Shaping a nanobody against a Rap1a domain protein

The target is a Rap1a immunity protein domain-containing protein from Alphaproteobacteria. Its site combines helical surface with loops, including the C-terminal tail.

Target sequence: MPVSPHLPRALLFGAALIATSALPGHAQPAPPENWPAIKCERYTKAYGEALSKLGRKGLSPDFLDAHQAFLASGCSIKGEVCPRSAEELNLANVMVVMGMNQGMASTFMPFACPKR

Starting nanobody: QVQLVESGGGLVQAGGSLRLSCAASGRTFSDDPMGWFRQAPGKEREFVAAIIGNDGGTYYADSVKGRFTISRDNAKNTVYLQMNSLKPEDTAVYYCAALGVEPGSGSGFVFLDYWGQGTQVTVSS

In silico complex, binder last:
Amino acid sequence: MPVSPHLPRALLFGAALIATSALPGHAQPAPPENWPAIKCERYTKAYGEALSKLGRKGLSPDFLDAHQAFLASGCSIKGEVCPRSAEELNLANVMVVMGMNQGMASTFMPFACPKR
Amino acid sequence: QVQLVESGGGLVQAGGSLRLSCAASGRTFSDDPMGWFRQAPGKEREFVAAIIGNDGGTYYADSVKGRFTISRDNAKNTVYLQMNSLKPEDTAVYYCAALGVEPGSGSGFVFLDYWGQGTQVTVSS
């Protein structure tokens, strides 16, 4: 039997992932009514802790200003916090891990870079 | 085609040890964040451990701190999870994932979102 060239159907089968990740919320208890504000509060605290531990070396003003704008928006304006330096990438990835550890979806994160 | 393939799961007695491996192919992940998640029957998937390549270090869920160690061998494009002092509560399907942000994508996004198919770990008392 050929391994399906779509063992990748495992990709279909990774559909189990899709089922769980597409709407994992259906499998979860309803979030608190103020969950967006709670997420942003937790993210903001985690960001302060990450900055304290990693330091500001290599973090450009543009990156810091964009991230601050995200926080000031209540974590609602996304898409233009672009990590470019090694330190910026490291911080972004710490924030992704810390956020997911606290129940935030990866799509909550503000990190994105313009197309080329 | 990016693939993450877990191995090393199995049946082990409480107090025992297992080492999981996650071999990546189709892309080099040497500086990318990699991690382990697990899902027990009837429960939501939960974070276990992550390793962030540059100066980000390693991160663990509270329930596994001191017992589990994540590591990476970049030459083999492989991430490991050493699990010691295993408890029945550690019984789950363990998934390897490459998650995080990568520079230079045109969409303004470089979220890595690759998952393995999982490996079963069963800890008997």
């Amino acid at each position: 039997m050929p391994v399906s060239p779509h063992l990748p159907r495992a990709l279909l089968f990774g559909a189990a992932l899709i089922a769980t990740s597409a709407l994992p919320g259906h499998a979860q208890p309803a979030p608190p009514e103020n969950w967006p504000a709670i997420k942003c509060e937790r993210y903001t605290k985690a960001y302060g802790e990450a900055l304290s531990k990693l330091g500001r070396k290599g973090l450009s003003p543009d990156f810091l200003d964009a991230h601050q704008a995200f926080l000031a928006s209540g974590c609602s304006i996304k898409g233009e916090v672009c990590p470019r330096s090694a330190e910026e990438l490291n911080l972004a990835n710490v924030m992704v891990v810390m956020g997911m550890n606290q129940g935030m979806a990866s799509t909550f994160m503000p990190f994105a870079c313009p197309k080329r | 085609q990016v693939q993450l393939v877990e191995s090393g799961g199995g049946l082990v007695q409480a107090g025992g040890s297992l080492r999981l491996s996650c071999a990546a192919s189709g892309r080099t992940f040497s500086d990318d964040p990699m991690g382990w998640f697990r899902q027990a029957p009837g429960k939501e998937r939960e974070f276990v451990a992550a390793i962030i390549g540059n100066d980000g270090g390693t991160y663990y869920a509270d329930s596994v701190k001191g017992r589990f160690t994540i590591s990476r061998d970049n030459a083999k494009n492989t991430v490991y999870l050493q699990m010691n002092s295993l408890k029945p509560e550690d019984t789950a399907v363990y998934y390897c994932a490459a998650l995080g942000v990568e520079p230079g994508s045109g969409s303004g996004f470089v979220f890595l979102d690759y998952w393995g198919q999982g490996t079963q770990v069963t800890v008997s008392s």

Numbering is sequential along each chain, without an antibody scheme, and every swap is in the binder. All structures and outcomes here are computed rather than measured. The starting design has no reliably predicted position on the target, so its contacts are unknown.

Q: What do N54H in CDR2 and F111L in CDR3 do?

A: The pair is computed to be neutral and is not kept. The mutant cannot be placed reliably either.

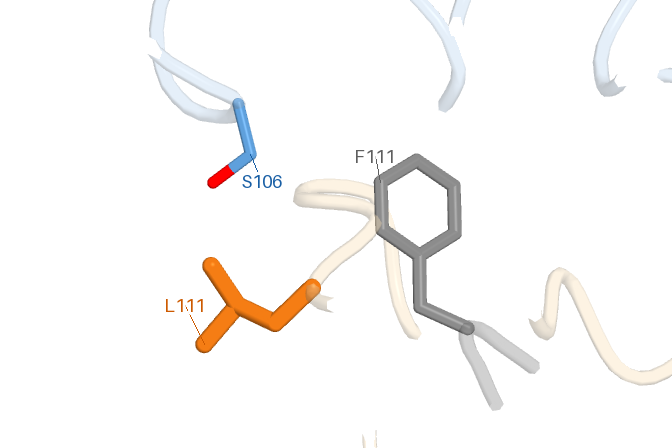
F111L near target S106, with the old binder overlaid on the new pose, the old side chain gray, the new one orange and the target blue. These views use one predicted model apiece and draw its polar contacts as dashes; the text goes by what most predictions agree on, which may be fewer bonds.

Q: How do P33R, Y59V and G106T, one in each CDR, fare?

A: They are computed to be unfavorable. There is no dependable pose to explain why.

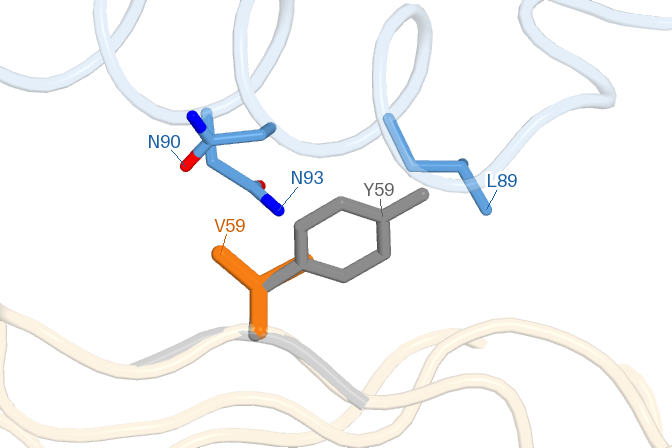
Y59V in overlay near target L89, N90 and N93.

Q: What if Y59V comes with G106F instead?

A: This mutant is also computed to be unfavorable, and its placement is uncertain. Y59V is common to both losses but is never tested alone.

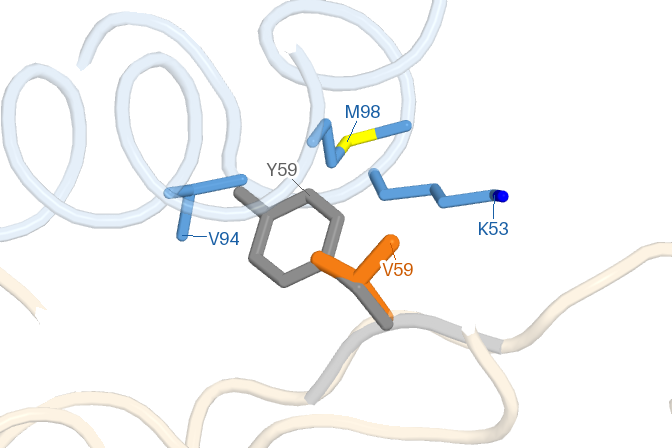
Y59V in overlay near target K53, V94 and M98.

Q: What about D55Y in CDR2 with V101I and S105N in CDR3?

A: The set is computed to be unfavorable, with no trustworthy contacts to interpret.

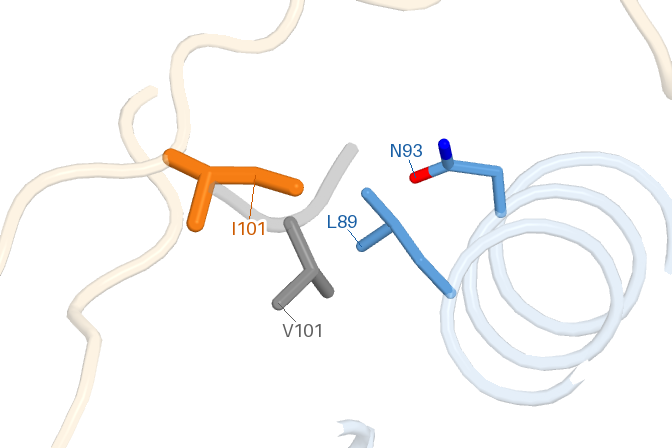
V101I in overlay near target L89 and N93.

Q: How does CDR3 respond to the larger hydrophobic side chains of G100L and P103F?

A: The change is computed to be unfavorable, and the pose remains unresolved.

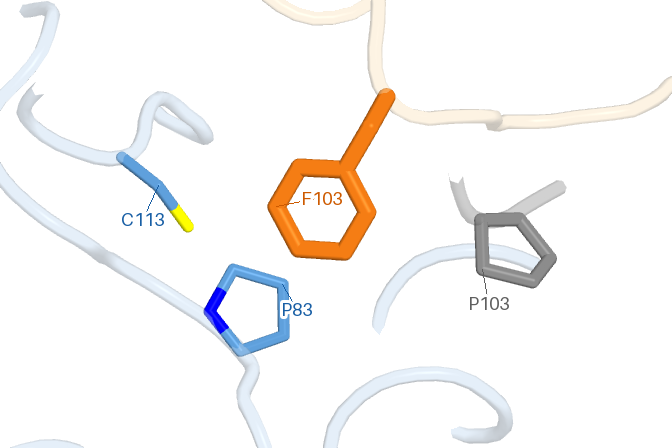
P103F in overlay near target P83 and C113.

Q: What happens with D55F in CDR2 and G104L in CDR3?

A: These hydrophobic swaps are computed to be unfavorable too, again without a clear placement.

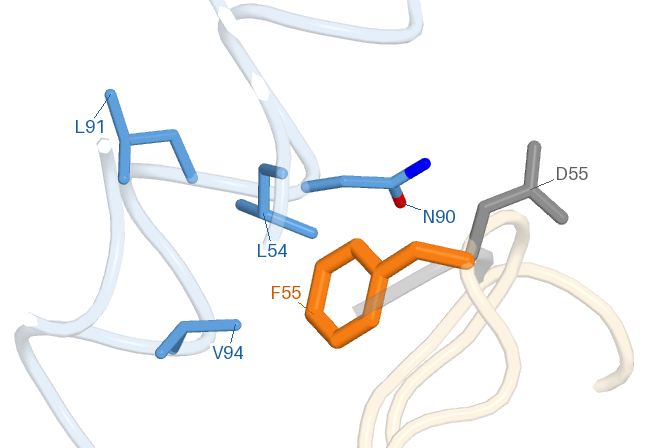
D55F near target L54, N90, L91 and V94.

Q: What comes of P103G, S105Q and F109Y, all in CDR3?

A: Together they are computed to be neutral. The pose is still uncertain, and the starting nanobody remains the best design so far.

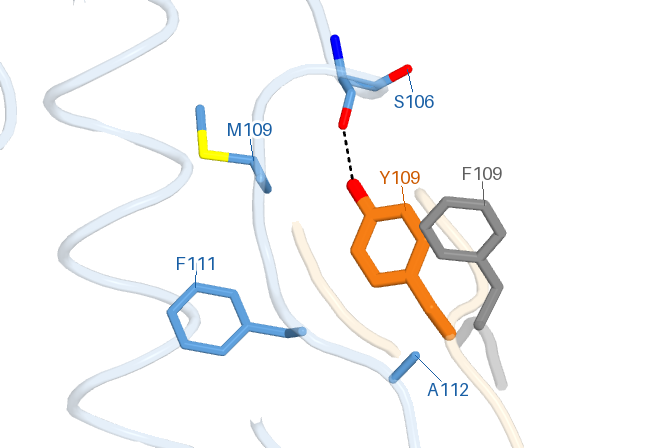
F109Y near target S106, M109, F111 and A112.

Q: What does F109L do on its own?

A: It is computed to be favorable and is carried forward. The binder now has a defined pose, with its L109 nestled against target P83, F111, A112 and C113. A branched aliphatic side chain probably fits this nonpolar loop patch better than a broad aromatic ring.

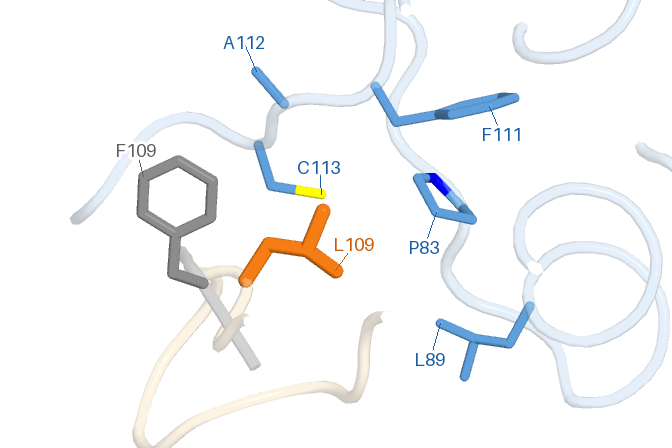
F109L in overlay near target P83, F111, A112 and C113.

Q: Binder Y59 in CDR2 rests on target V94 and M98, and binder P103 on target L89. How do Y59F and P103T fare?

A: The mutant is computed to be neutral and is set aside. F59 keeps the same partners, while T103 only grazes target P83. The ring at 59 may matter more than its hydroxyl.

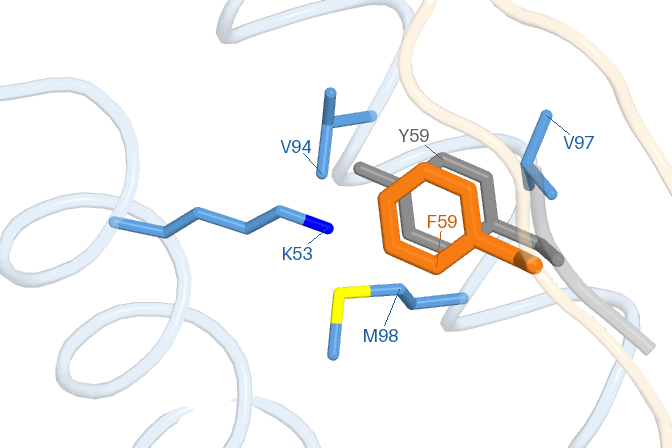
Y59F near target K53, V94, V97 and M98.

Q: Binder I52 in CDR2 lies against target N93, V94 and V97, while binder P103 meets target L89. What follows from I52V and P103L?

A: The pair is computed to be strongly favorable, giving a new best design so far. V52 keeps the same helix contacts, L103 reaches target R84 as well as L89, and binder framework F47 gains target M100. Leucine may cover more surface while the smaller valine lets the binder settle closer, but neither swap is isolated.

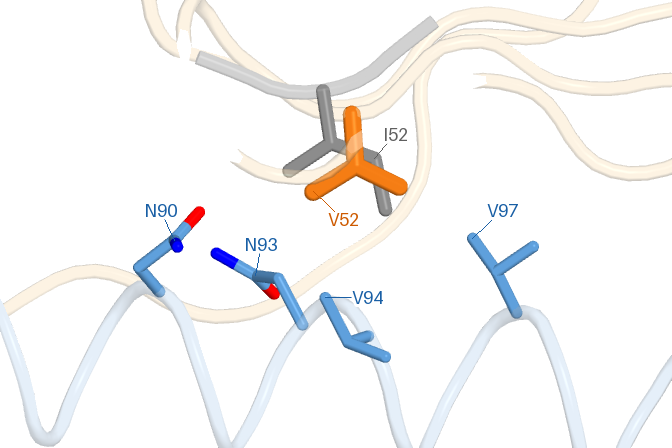
I52V near target N90, N93, V94 and V97.

Q: In CDR3, L103 contacts target R84 and L89, L109 occupies the loop patch, and L112 has no consistent partner. What do L103R, L109Y and L112Q do?

A: They are computed to be unfavorable. The pose moves, and although binder F111 gains target V96, R103 only brushes target L89 and Y109 only brushes target F111 and A112. Q112 still lacks a partner. Lost leucine packing at 103 and 109 is the likely cost.

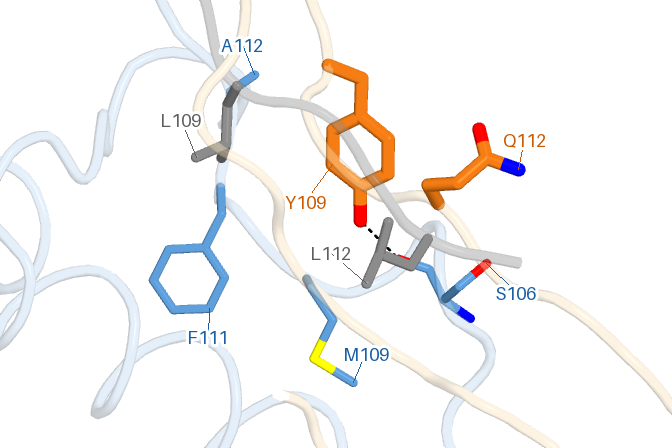
L109Y and L112Q in overlay near target S106, M109, F111 and A112.

Q: Binder P33 sits on target N93, binder Y59 covers target V94, V97 and M98, and binder G106 grazes target R116. What about P33F, Y59W and G106R?

A: This combination is computed to be unfavorable. F33 adds target V97, W59 trades V97 for target A50, K53 and L54, and R106 makes a backbone-to-backbone hydrogen bond with target R116. Binder T58 and L103 also gain contacts with target K53 and C113, respectively.

However, binder F47 loses target M100, binder V52 loses target V97, and binder Y60 loses a backbone hydrogen bond to target N101. The larger rings may lift the binder off this helix, outweighing the gains.

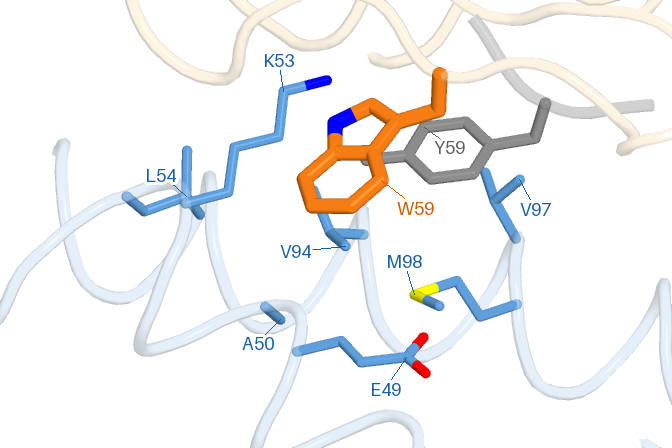
Y59W near target A50, K53, L54, V94 and M98.

Q: In CDR2, G57 skims target K53 and Y59 covers target V94, V97 and M98. In CDR3, L99 meets target M100. How do G57L, Y59K and L99Y fare?

A: They are computed to be strongly unfavorable, and no reliable pose survives. A charge on the nonpolar helix face could be responsible, as could crowding at 57 or 99.

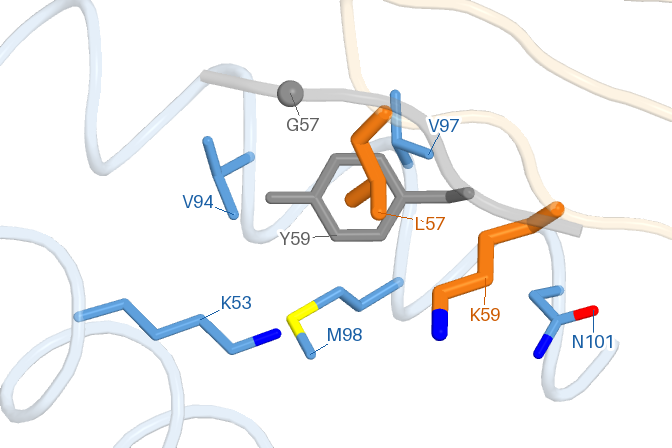
Y59K and G57L near target K53, V94, V97 and M98.

Q: Binder L109 lies against target P83, F111, A112 and C113. What happens when L109F restores the original residue?

A: This single swap is computed to be strongly unfavorable. F109 keeps the other partners but loses target F111. Binder F111 gains target V96 and M109, yet the framework contacts from F47 to target M100 and from Y60 to target N101 disappear. The ring seems to fit the patch differently enough to disturb distant parts of the interface, so leucine stays.

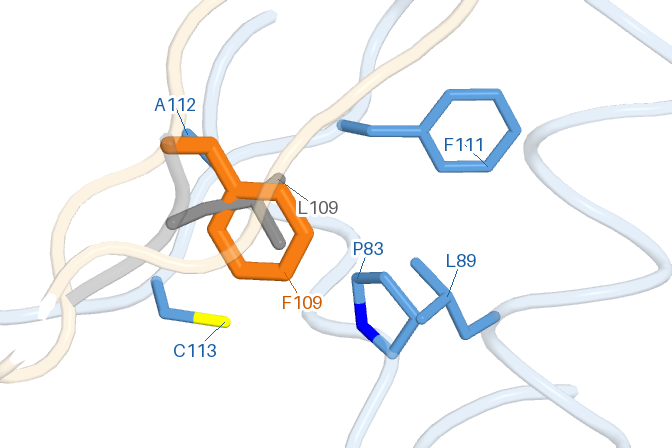
L109F near target P83, F111, A112 and C113.

Q: Binder V52 and Y59 together cover target N93, V94, V97 and M98. What is the effect of V52N and Y59S?

A: The pair is computed to be strongly unfavorable, and the binder can no longer be placed with confidence. Small polar side chains are probably poor partners for valine and methionine.

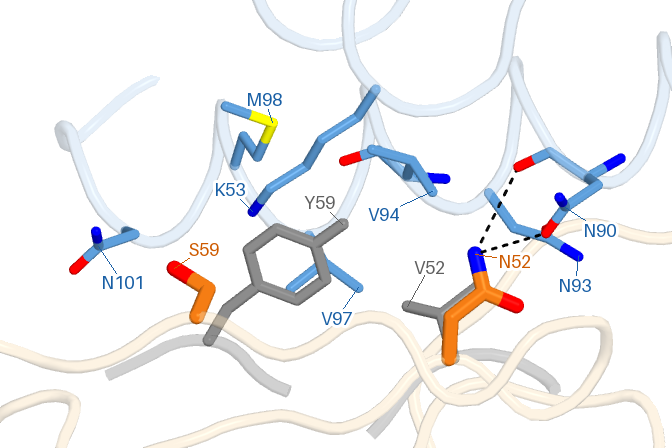
Y59S and V52N near target N93, V94, V97 and M98.

Q: In CDR3, G100 lightly touches target N93, and V101 makes a backbone hydrogen bond to it. What do G100E and V101I do?

A: This mutant is computed to be strongly unfavorable, and its pose is uncertain. Glutamate may crowd the helix or restrict a bend that glycine allows, though V101I cannot be cleared of blame.

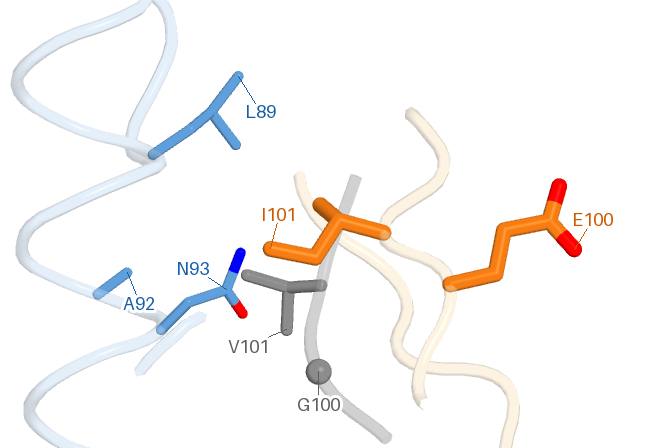
V101I and G100E laid onto the earlier pose, near target L89, A92 and N93.

Q: Binder V101 and S107 make backbone hydrogen bonds to target N93 and R84, respectively. What comes of V101Y and S107G?

A: The swaps are computed to be favorable, and both join the best design so far. Y101 keeps the hydrogen bond and presses against target A92, N93, V96 and F111, while binder F111 gains target V96. G107 gives up the bond to target R84 and just grazes target C113 and P114. The tyrosine plausibly helps by bridging helix and loop, but glycine's flexibility may also contribute.

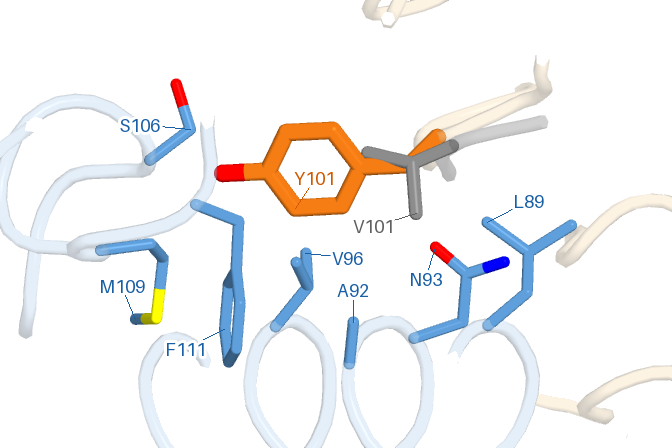
V101Y near target A92, N93, V96 and F111.

Q: In CDR2, G56 skims target K53, L54, N90 and V94. In CDR3, G106 now shares a backbone hydrogen bond with target R116, and D113 has no regular partner. How do G56L, G106S and D113E fare?

A: The set is computed to be favorable and is kept. L56 rests on target N90, binder S106 retains the backbone bond, and E113 lightly touches the target's S106. Binder P33 gains target V97 and binder L103 gains target C113, while binder V52 loses target N93. Added packing may explain the result, though no single swap can take the credit.

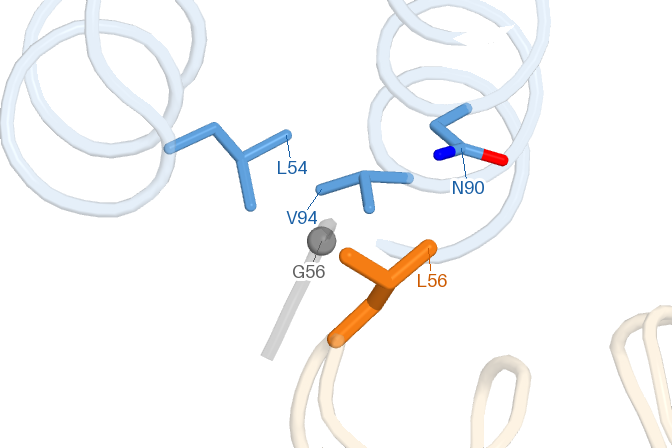
G56L near target L54, N90 and V94.

The best design overall carries I52V, G56L, V101Y, P103L, G106S, S107G, F109L and D113E. Compared with the start it is computed to be strongly favorable, and its interface is predicted with confidence.

Final sequence: QVQLVESGGGLVQAGGSLRLSCAASGRTFSDDPMGWFRQAPGKEREFVAAIVGNDLGTYYADSVKGRFTISRDNAKNTVYLQMNSLKPEDTAVYYCAALGYELGSSGGLVFLEYWGQGTQVTVSS

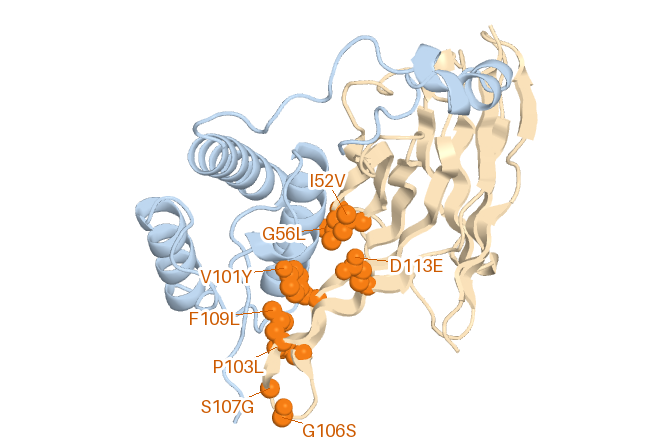
The final complex, with the target pale blue, the binder pale orange and the changed side chains as orange spheres.

The predictions favor well-fitted nonpolar packing on two target surfaces. On the loop patch, the clearest preference is leucine at binder 109, the only position tested alone. With less certainty, they favor leucine at 103, reaching target R84, L89 and C113, and tyrosine at 101, linking the patch to the helix.

On the helix face from target N93 to N101, they favor a compact hydrophobic residue at binder 52 and tyrosine or phenylalanine at 59, supported by binder P33, A50, L99 and framework F37 and F47. Binder L56 covers nearby target N90, and backbone hydrogen bonds involving binder 60, 101 and 106 add polar anchors.

The predictions argue against an aromatic ring at binder 109. From combined swaps, they also caution against charge at 59, 100 or 103, small polar residues at 52 and 59, and extra bulk that gains outer contacts at the expense of the framework's hold on target M100 and N101.